# Designing a minibinder for a C39 family peptidase

The target is a C39 family peptidase from Chloroflexota.

Target sequence: MPSLNIPHIQQVKSGWCLPACVAMVTAYLQQPLLQDDIARWLGTDDLVGTPARRITRLTRQGFDVTYNDFGAVVDLEGWLNRQIPPILFLLTGELSYWTINTQHAVVLAGFSGNEAYLFDPAIDAAPMTVPTDELLLAWSHFDYTYAAVEVINP

Starting binder sequence: MSPELREVIRLSRANPGDPHFMRDFENAAALFELLLRTGGARSVAEAASMAASLALRRYRIRVREERR

All structures and binding outcomes here are computed predictions, not measurements.

## 1. Ala30Leu

Binder Ala30, in helix 2, rests against target Val73. Does the Ala30Leu variant bind better or worse than the starting design?

Prediction: Far worse; modelled binding drops sharply. Leucine keeps the Val73 contact and reaches target Val74, but its bulk probably prevents the helix from sitting as closely.

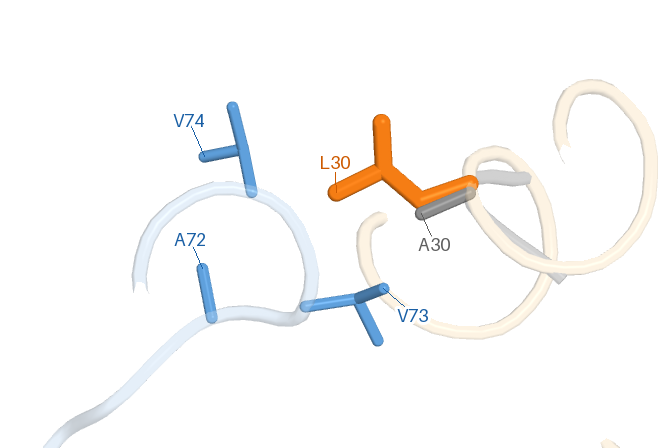
Ala30Leu, with the old side chain in gray, the new one in orange, and target Ala72, Val73 and Val74 in blue. In every panel, a dashed line is a polar contact in that particular model; some don't hold up in repeat predictions, and the text doesn't count them.

## 2. Ser12Leu

Binder Ser12, in helix 1, has no lasting target contact. How does Ser12Leu affect binding strength?

Prediction: Computed strength is essentially unaffected, and serine stays. Leucine also makes no lasting contact, which may explain the tolerance, although binder Pro19 loses touch with target Phe70.

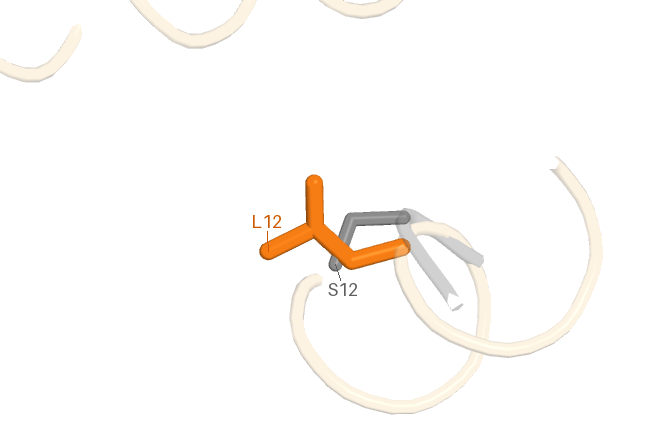
Ser12Leu, with no target residue near enough to show.

## 3. Asn27Gln

Binder Asn27, in helix 2, hydrogen-bonds to the backbone of target Gly71 and Val73 and lies against Ala72, Val73 and Tyr144. Would switching to Asn27Gln improve the binder?

Prediction: No, a large setback is expected. Glutamine keeps both hydrogen bonds but loses the Val73 packing. Binder Pro19 and His20 lose contact with target Phe70, and binder Arg23 loses its bond to that residue's backbone. The extra carbon may displace the helix.

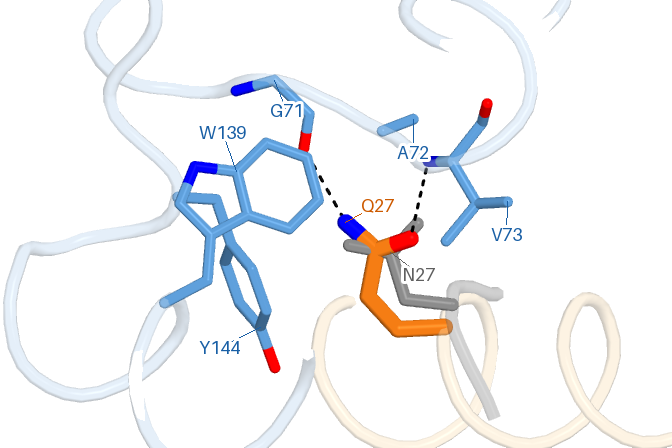
Asn27Gln beside target Gly71, Ala72, Val73 and Tyr144.

## 4. Asp24Glu

Binder Asp24, in helix 2, hydrogen-bonds to target Tyr144. Does Asp24Glu bind better or worse than the best design so far?

Prediction: Much worse in the model. Glutamate keeps the bond and also presses against Tyr144, while binder Arg58 gains a bond to the backbone of target Ser140. These contacts do not explain the drop.

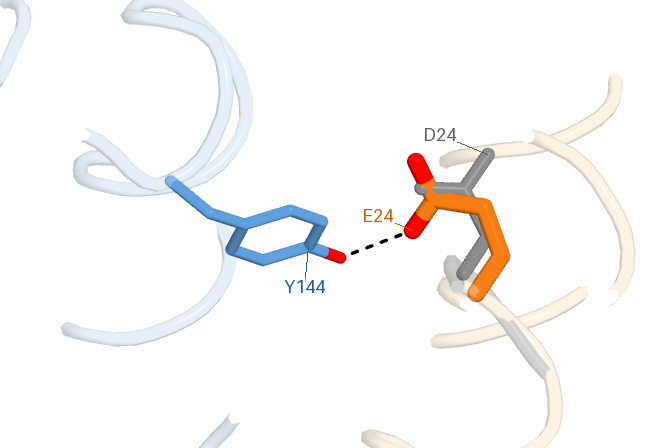
Asp24Glu beside target Tyr144.

## 5. Asn27Trp

Binder Asn27 bonds to the target backbone at Gly71 and Val73. What does Asn27Trp do to binding strength?

Prediction: Computed strength falls steeply, and the variant cannot be placed reliably on the target. As with glutamine, the likely problem is a side chain too large for the site.

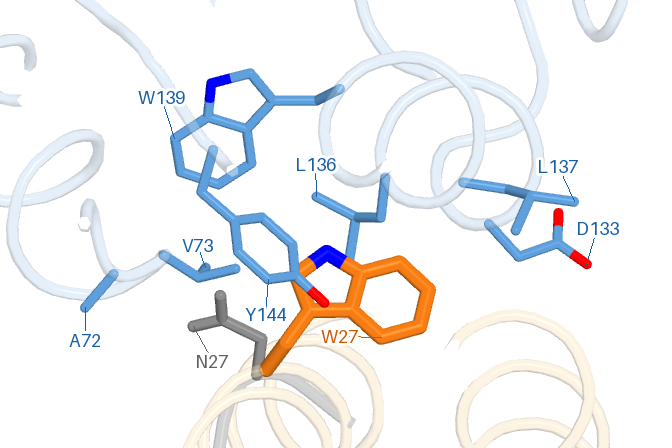
Asn27Trp laid onto the earlier design's pose, near target Val73, Leu136, Trp139 and Tyr144.

## 6. Arg57Trp

Binder Arg57, in helix 3, forms a salt bridge with target Glu94. Would Arg57Trp be an improvement?

Prediction: No, a setback is expected. Tryptophan leans on target Leu137 instead, and binder Thr38 gains packing against target Gly113. A bulky, neutral ring may suit this acidic neighborhood less than a flexible, positive side chain.

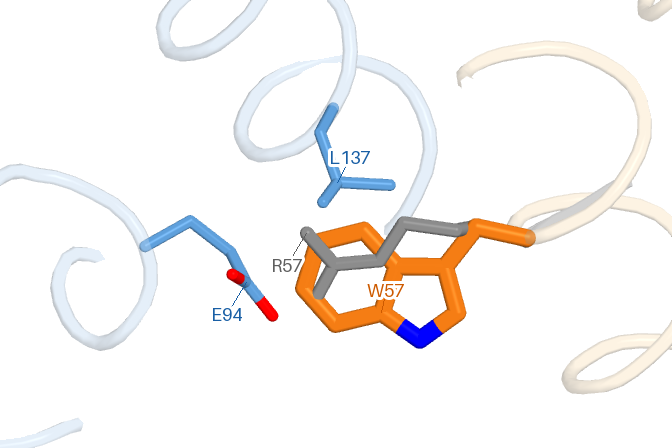
Arg57Trp with target Glu94 and Leu137.

## 7. Leu31Glu

Binder Leu31, in helix 2, sits against target Thr132, Asp133 and Leu136. Is binding better or worse with Leu31Glu?

Prediction: Far worse; modelled binding drops, and no dependable bound arrangement emerges. Glutamate probably sacrifices hydrophobic packing while bringing a negative charge close to Asp133.

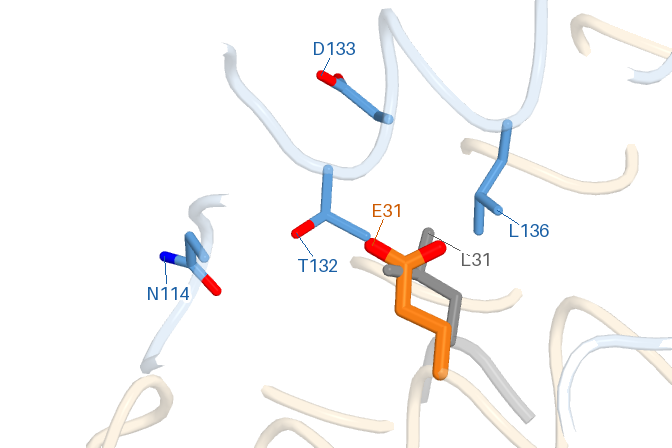
Leu31Glu with target Asn114, Thr132, Asp133 and Leu136.

## 8. Arg58Pro

Binder Arg58, in helix 3, hydrogen-bonds to target Ser140 and His141 and rests on Ser140. What is the impact of Arg58Pro on binding strength?

Prediction: Expected strength decreases greatly. Proline holds no stable target contact, and binder Pro19 and Arg23 lose their packing against target Phe70 and Ala72, respectively. Lacking a backbone amide hydrogen, proline probably also disrupts the helix.

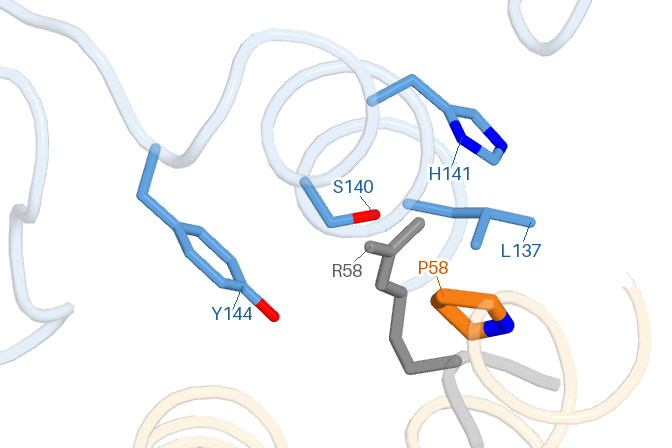
Arg58Pro near target Leu137, Ser140, His141 and Tyr144.

## 9. Thr38Ser

Binder Thr38, in helix 2, hydrogen-bonds to the backbone of target Gly113. Would Thr38Ser improve on the best design so far?

Prediction: No, it is a lateral move in the model, and threonine stays. Serine's hydroxyl preserves the bond, which may be enough, though binder Leu34 loses contact with target Phe111.

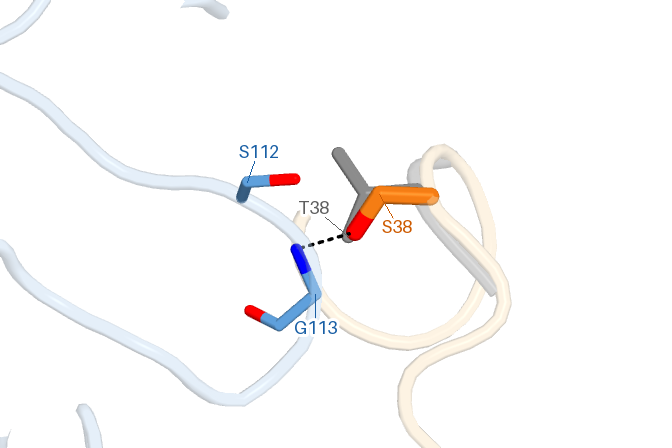
Thr38Ser beside target Ser112 and Gly113.

## 10. Leu31Tyr

Binder Leu31 touches target Thr132, Asp133 and Leu136. Does the Leu31Tyr variant bind better or worse?

Prediction: Better; modelled binding improves, making this the best design so far. Tyrosine retains all three contacts and adds a hydrogen bond to target Asn114. Binder Thr38 gains packing and a backbone-to-backbone hydrogen bond with target Gly113, and binder Arg57 gains a salt bridge to target Asp133. Unlike glutamate, tyrosine seems to supply a polar tip without giving up hydrophobic surface. Tyr31 is carried forward.

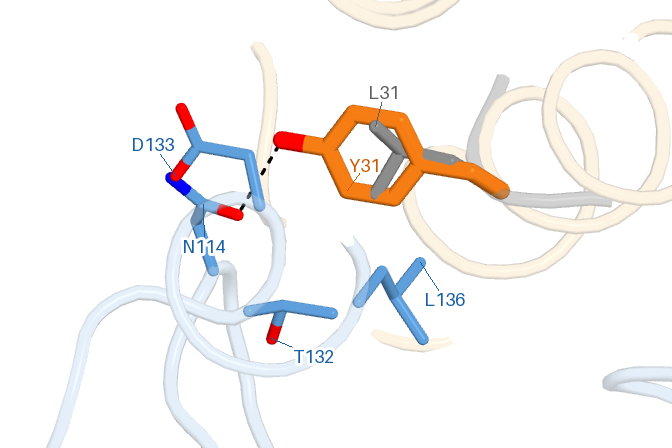
Leu31Tyr with target Asn114, Thr132, Asp133 and Leu136.

## 11. Leu35Phe

Binder Leu35, in helix 2, lies against target Asn114. How does Leu35Phe affect binding strength?

Prediction: Computed strength decreases sharply. Phenylalanine touches target Gly113 and Asn114, and binder Tyr31 gains packing against Asn114, but binder Thr38 loses its packing against Gly113. The rigid ring may crowd this target loop.

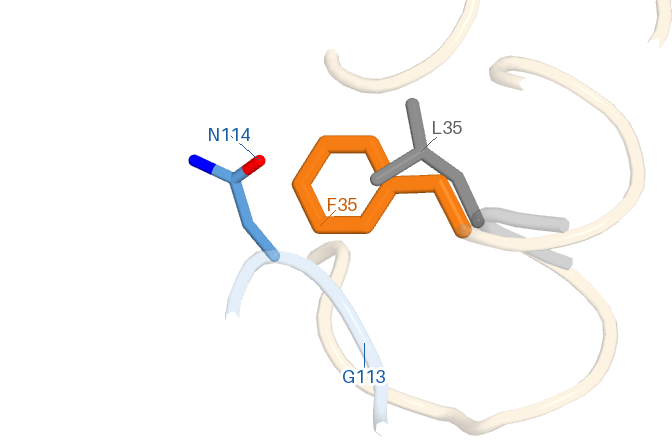
Leu35Phe beside target Gly113 and Asn114.

## 12. Leu34Ala

Binder Leu34, in helix 2, meets target Phe111. Would adopting Leu34Ala improve the binder?

Prediction: No, a major setback is expected. Alanine only grazes target Ser112 and Gly113. Binder Leu35 gains contact with Gly113, but binder Thr38 loses its backbone-to-backbone bond there. Target Asn114 loses both its bond to binder Tyr31 and its contact with binder Met50. Leucine's bulk probably helps seat this whole region.

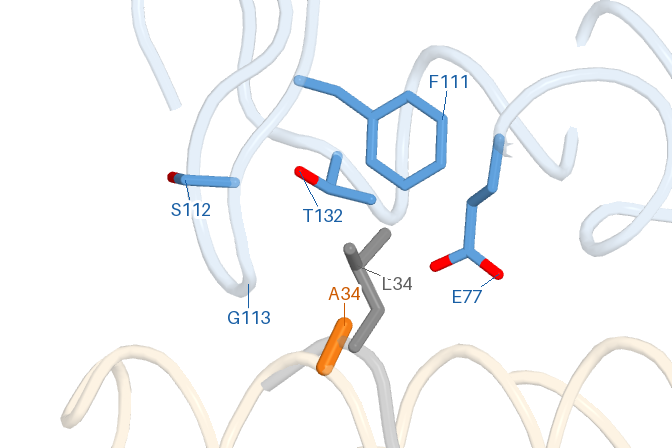
Leu34Ala near target Phe111, Ser112 and Gly113.

## 13. Glu66Arg

Binder Glu66, in helix 3, makes no consistent target contact. Does Glu66Arg bind better or worse than the best design so far?

Prediction: Better; computed binding improves, and Arg66 is carried forward with Tyr31. The new arginine makes no consistent contact either, but binder Arg58 regains a hydrogen bond to target Ser140. The benefit may be indirect, through overall charge or helix positioning; the contacts leave the cause open.

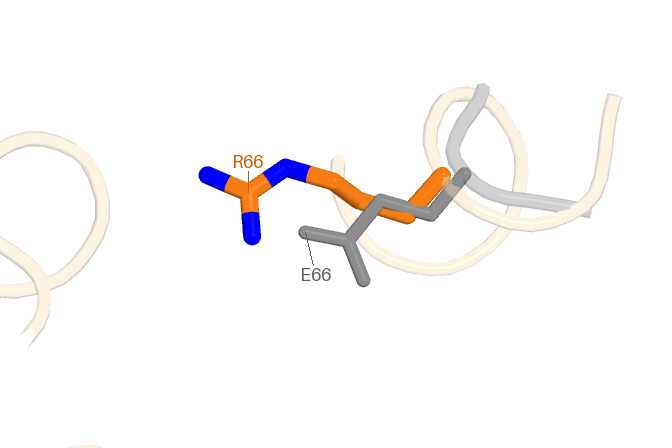
Glu66Arg, with no target residue near enough to show.

## 14. His20Asn

Binder His20, in helix 2, rests on target Phe70. What does His20Asn do to binding strength?

Prediction: Modelled strength decreases. Asparagine only brushes Phe70, and binder Ile61 loses contact with target Leu137. Histidine's ring probably covers the aromatic surface better than a small amide does.

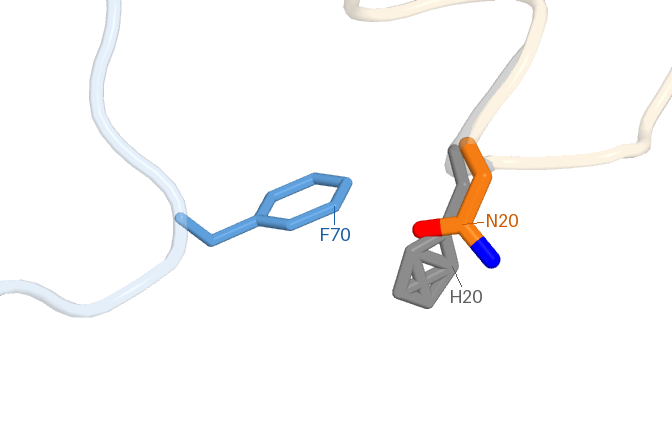
His20Asn beside target Phe70.

## 15. Arg23Phe

Binder Arg23, in helix 2, lies along target Phe70, Gly71, Ala72 and Tyr144, hydrogen-bonding to the backbone of the first two. Would Arg23Phe be a step forward?

Prediction: No, the model gives a setback. Phenylalanine touches just Phe70 and Tyr144, and binder Pro19 and Asn27 lose packing against target Phe70 and Val73, respectively. The ring apparently cannot make up for arginine's reach and hydrogen bonds.

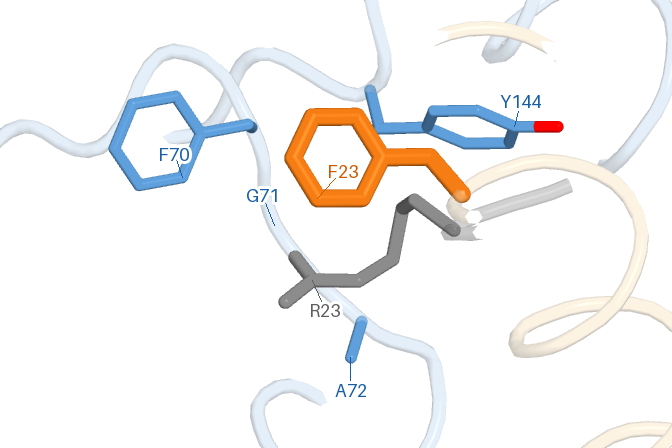
Arg23Phe with target Phe70, Gly71, Ala72 and Tyr144.

## 16. Thr38Ser

Binder Thr38 now touches target Phe111, Ser112 and Gly113, bonding to the Gly113 backbone through both its side chain and its own backbone. In this setting, does Thr38Ser bind better or worse?

Prediction: Neither; expected binding is about the same, and threonine stays. Serine loses only the Phe111 contact, suggesting that threonine's methyl group contributes little.

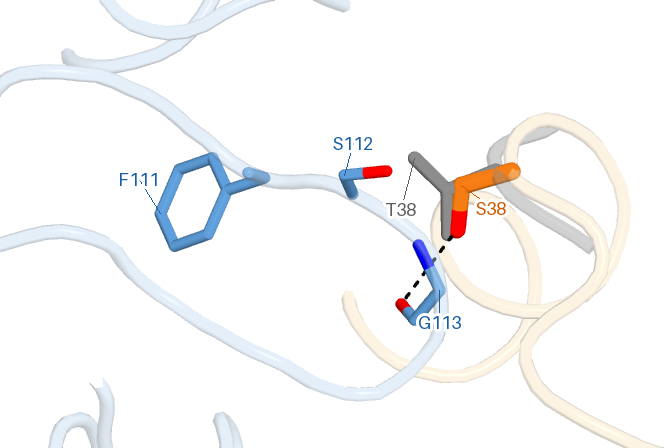
Thr38Ser with target Phe111, Ser112 and Gly113.

## 17. Arg57Lys

Binder Arg57 now forms salt bridges with target Glu94 and Asp133. What is the impact of Arg57Lys on binding strength?

Prediction: Computed strength is about unchanged, and arginine stays. Lysine loses both bridges and only skims target Leu137. Together with the tryptophan result, this suggests that positive charge or flexibility matters more than a particular salt bridge.

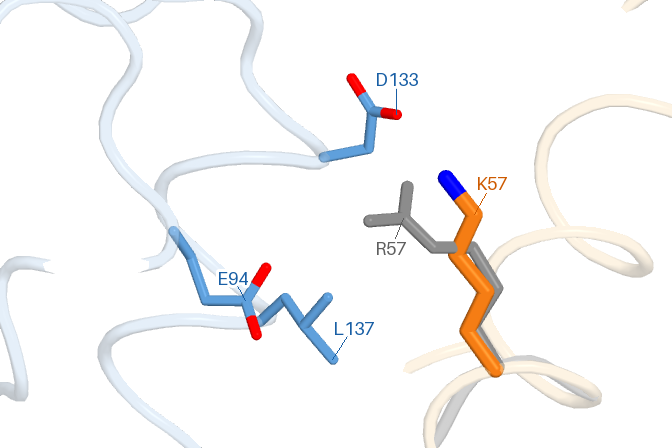
Arg57Lys with target Glu94, Asp133 and Leu137.

## 18. Glu65Phe

Binder Glu65, in helix 3, makes marginal contact with target His141. Would switching to Glu65Phe improve the binder?

Prediction: No, a setback is expected. Phenylalanine finds no lasting partner, and binder Arg58 loses its bond to target Ser140. The change may unsettle this end of the helix without adding useful packing.

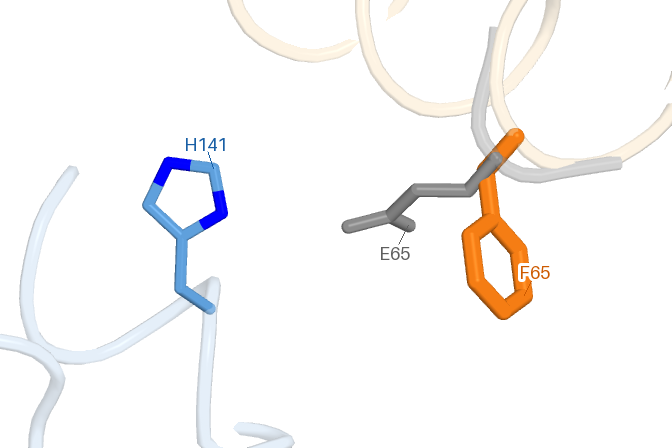
Glu65Phe near target His141.

## What does this target want from a binder?

The best design overall carries Leu31Tyr and Glu66Arg. It is predicted to bind far better than the starting design, with a confidently modelled interface.

Final binder sequence: MSPELREVIRLSRANPGDPHFMRDFENAAAYFELLLRTGGARSVAEAASMAASLALRRYRIRVRERRR

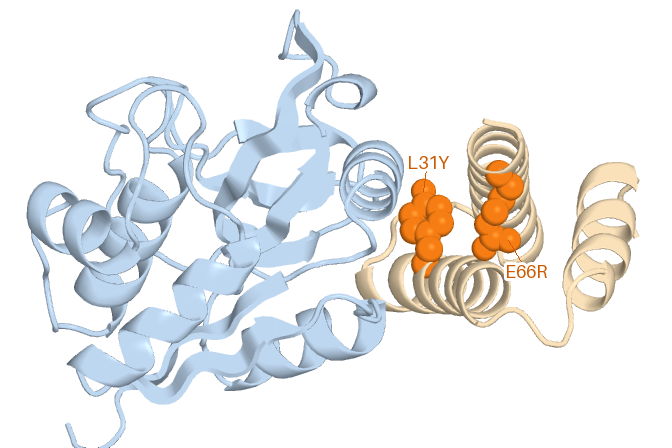
The final complex, with the target in pale blue, the binder in pale orange, and the Leu31Tyr and Glu66Arg side chains as orange spheres.

The predictions favor a closely fitted binder helix 2. Along target residues 70 to 73 and Tyr144, they prefer histidine's ring at binder position 20, arginine's hydrogen bonds at 23, short polar side chains at Asp24 and Asn27, and a small alanine at 30. Tyrosine at binder position 31 combines packing against target Thr132, Asp133 and Leu136 with a bond to Asn114. Beside target residues 111 to 114, the binder does best with leucines at 34 and 35, while either threonine or serine supplies the hydroxyl at 38.

On binder helix 3, the predictions favor arginine or lysine at 57, arginine at 58 facing target Ser140, and arginine over glutamate at 66, even without direct contact.

They argue against larger side chains at binder positions 24, 27, 30 and 35, smaller ones at 20 and 34, a negative charge at 31, proline at 58, and aromatic replacements at 23, 57 and 65. Most of these preferences rest on one or two variants. Added contacts are no guarantee, since several larger residues touch more of the target yet are predicted to bind much worse.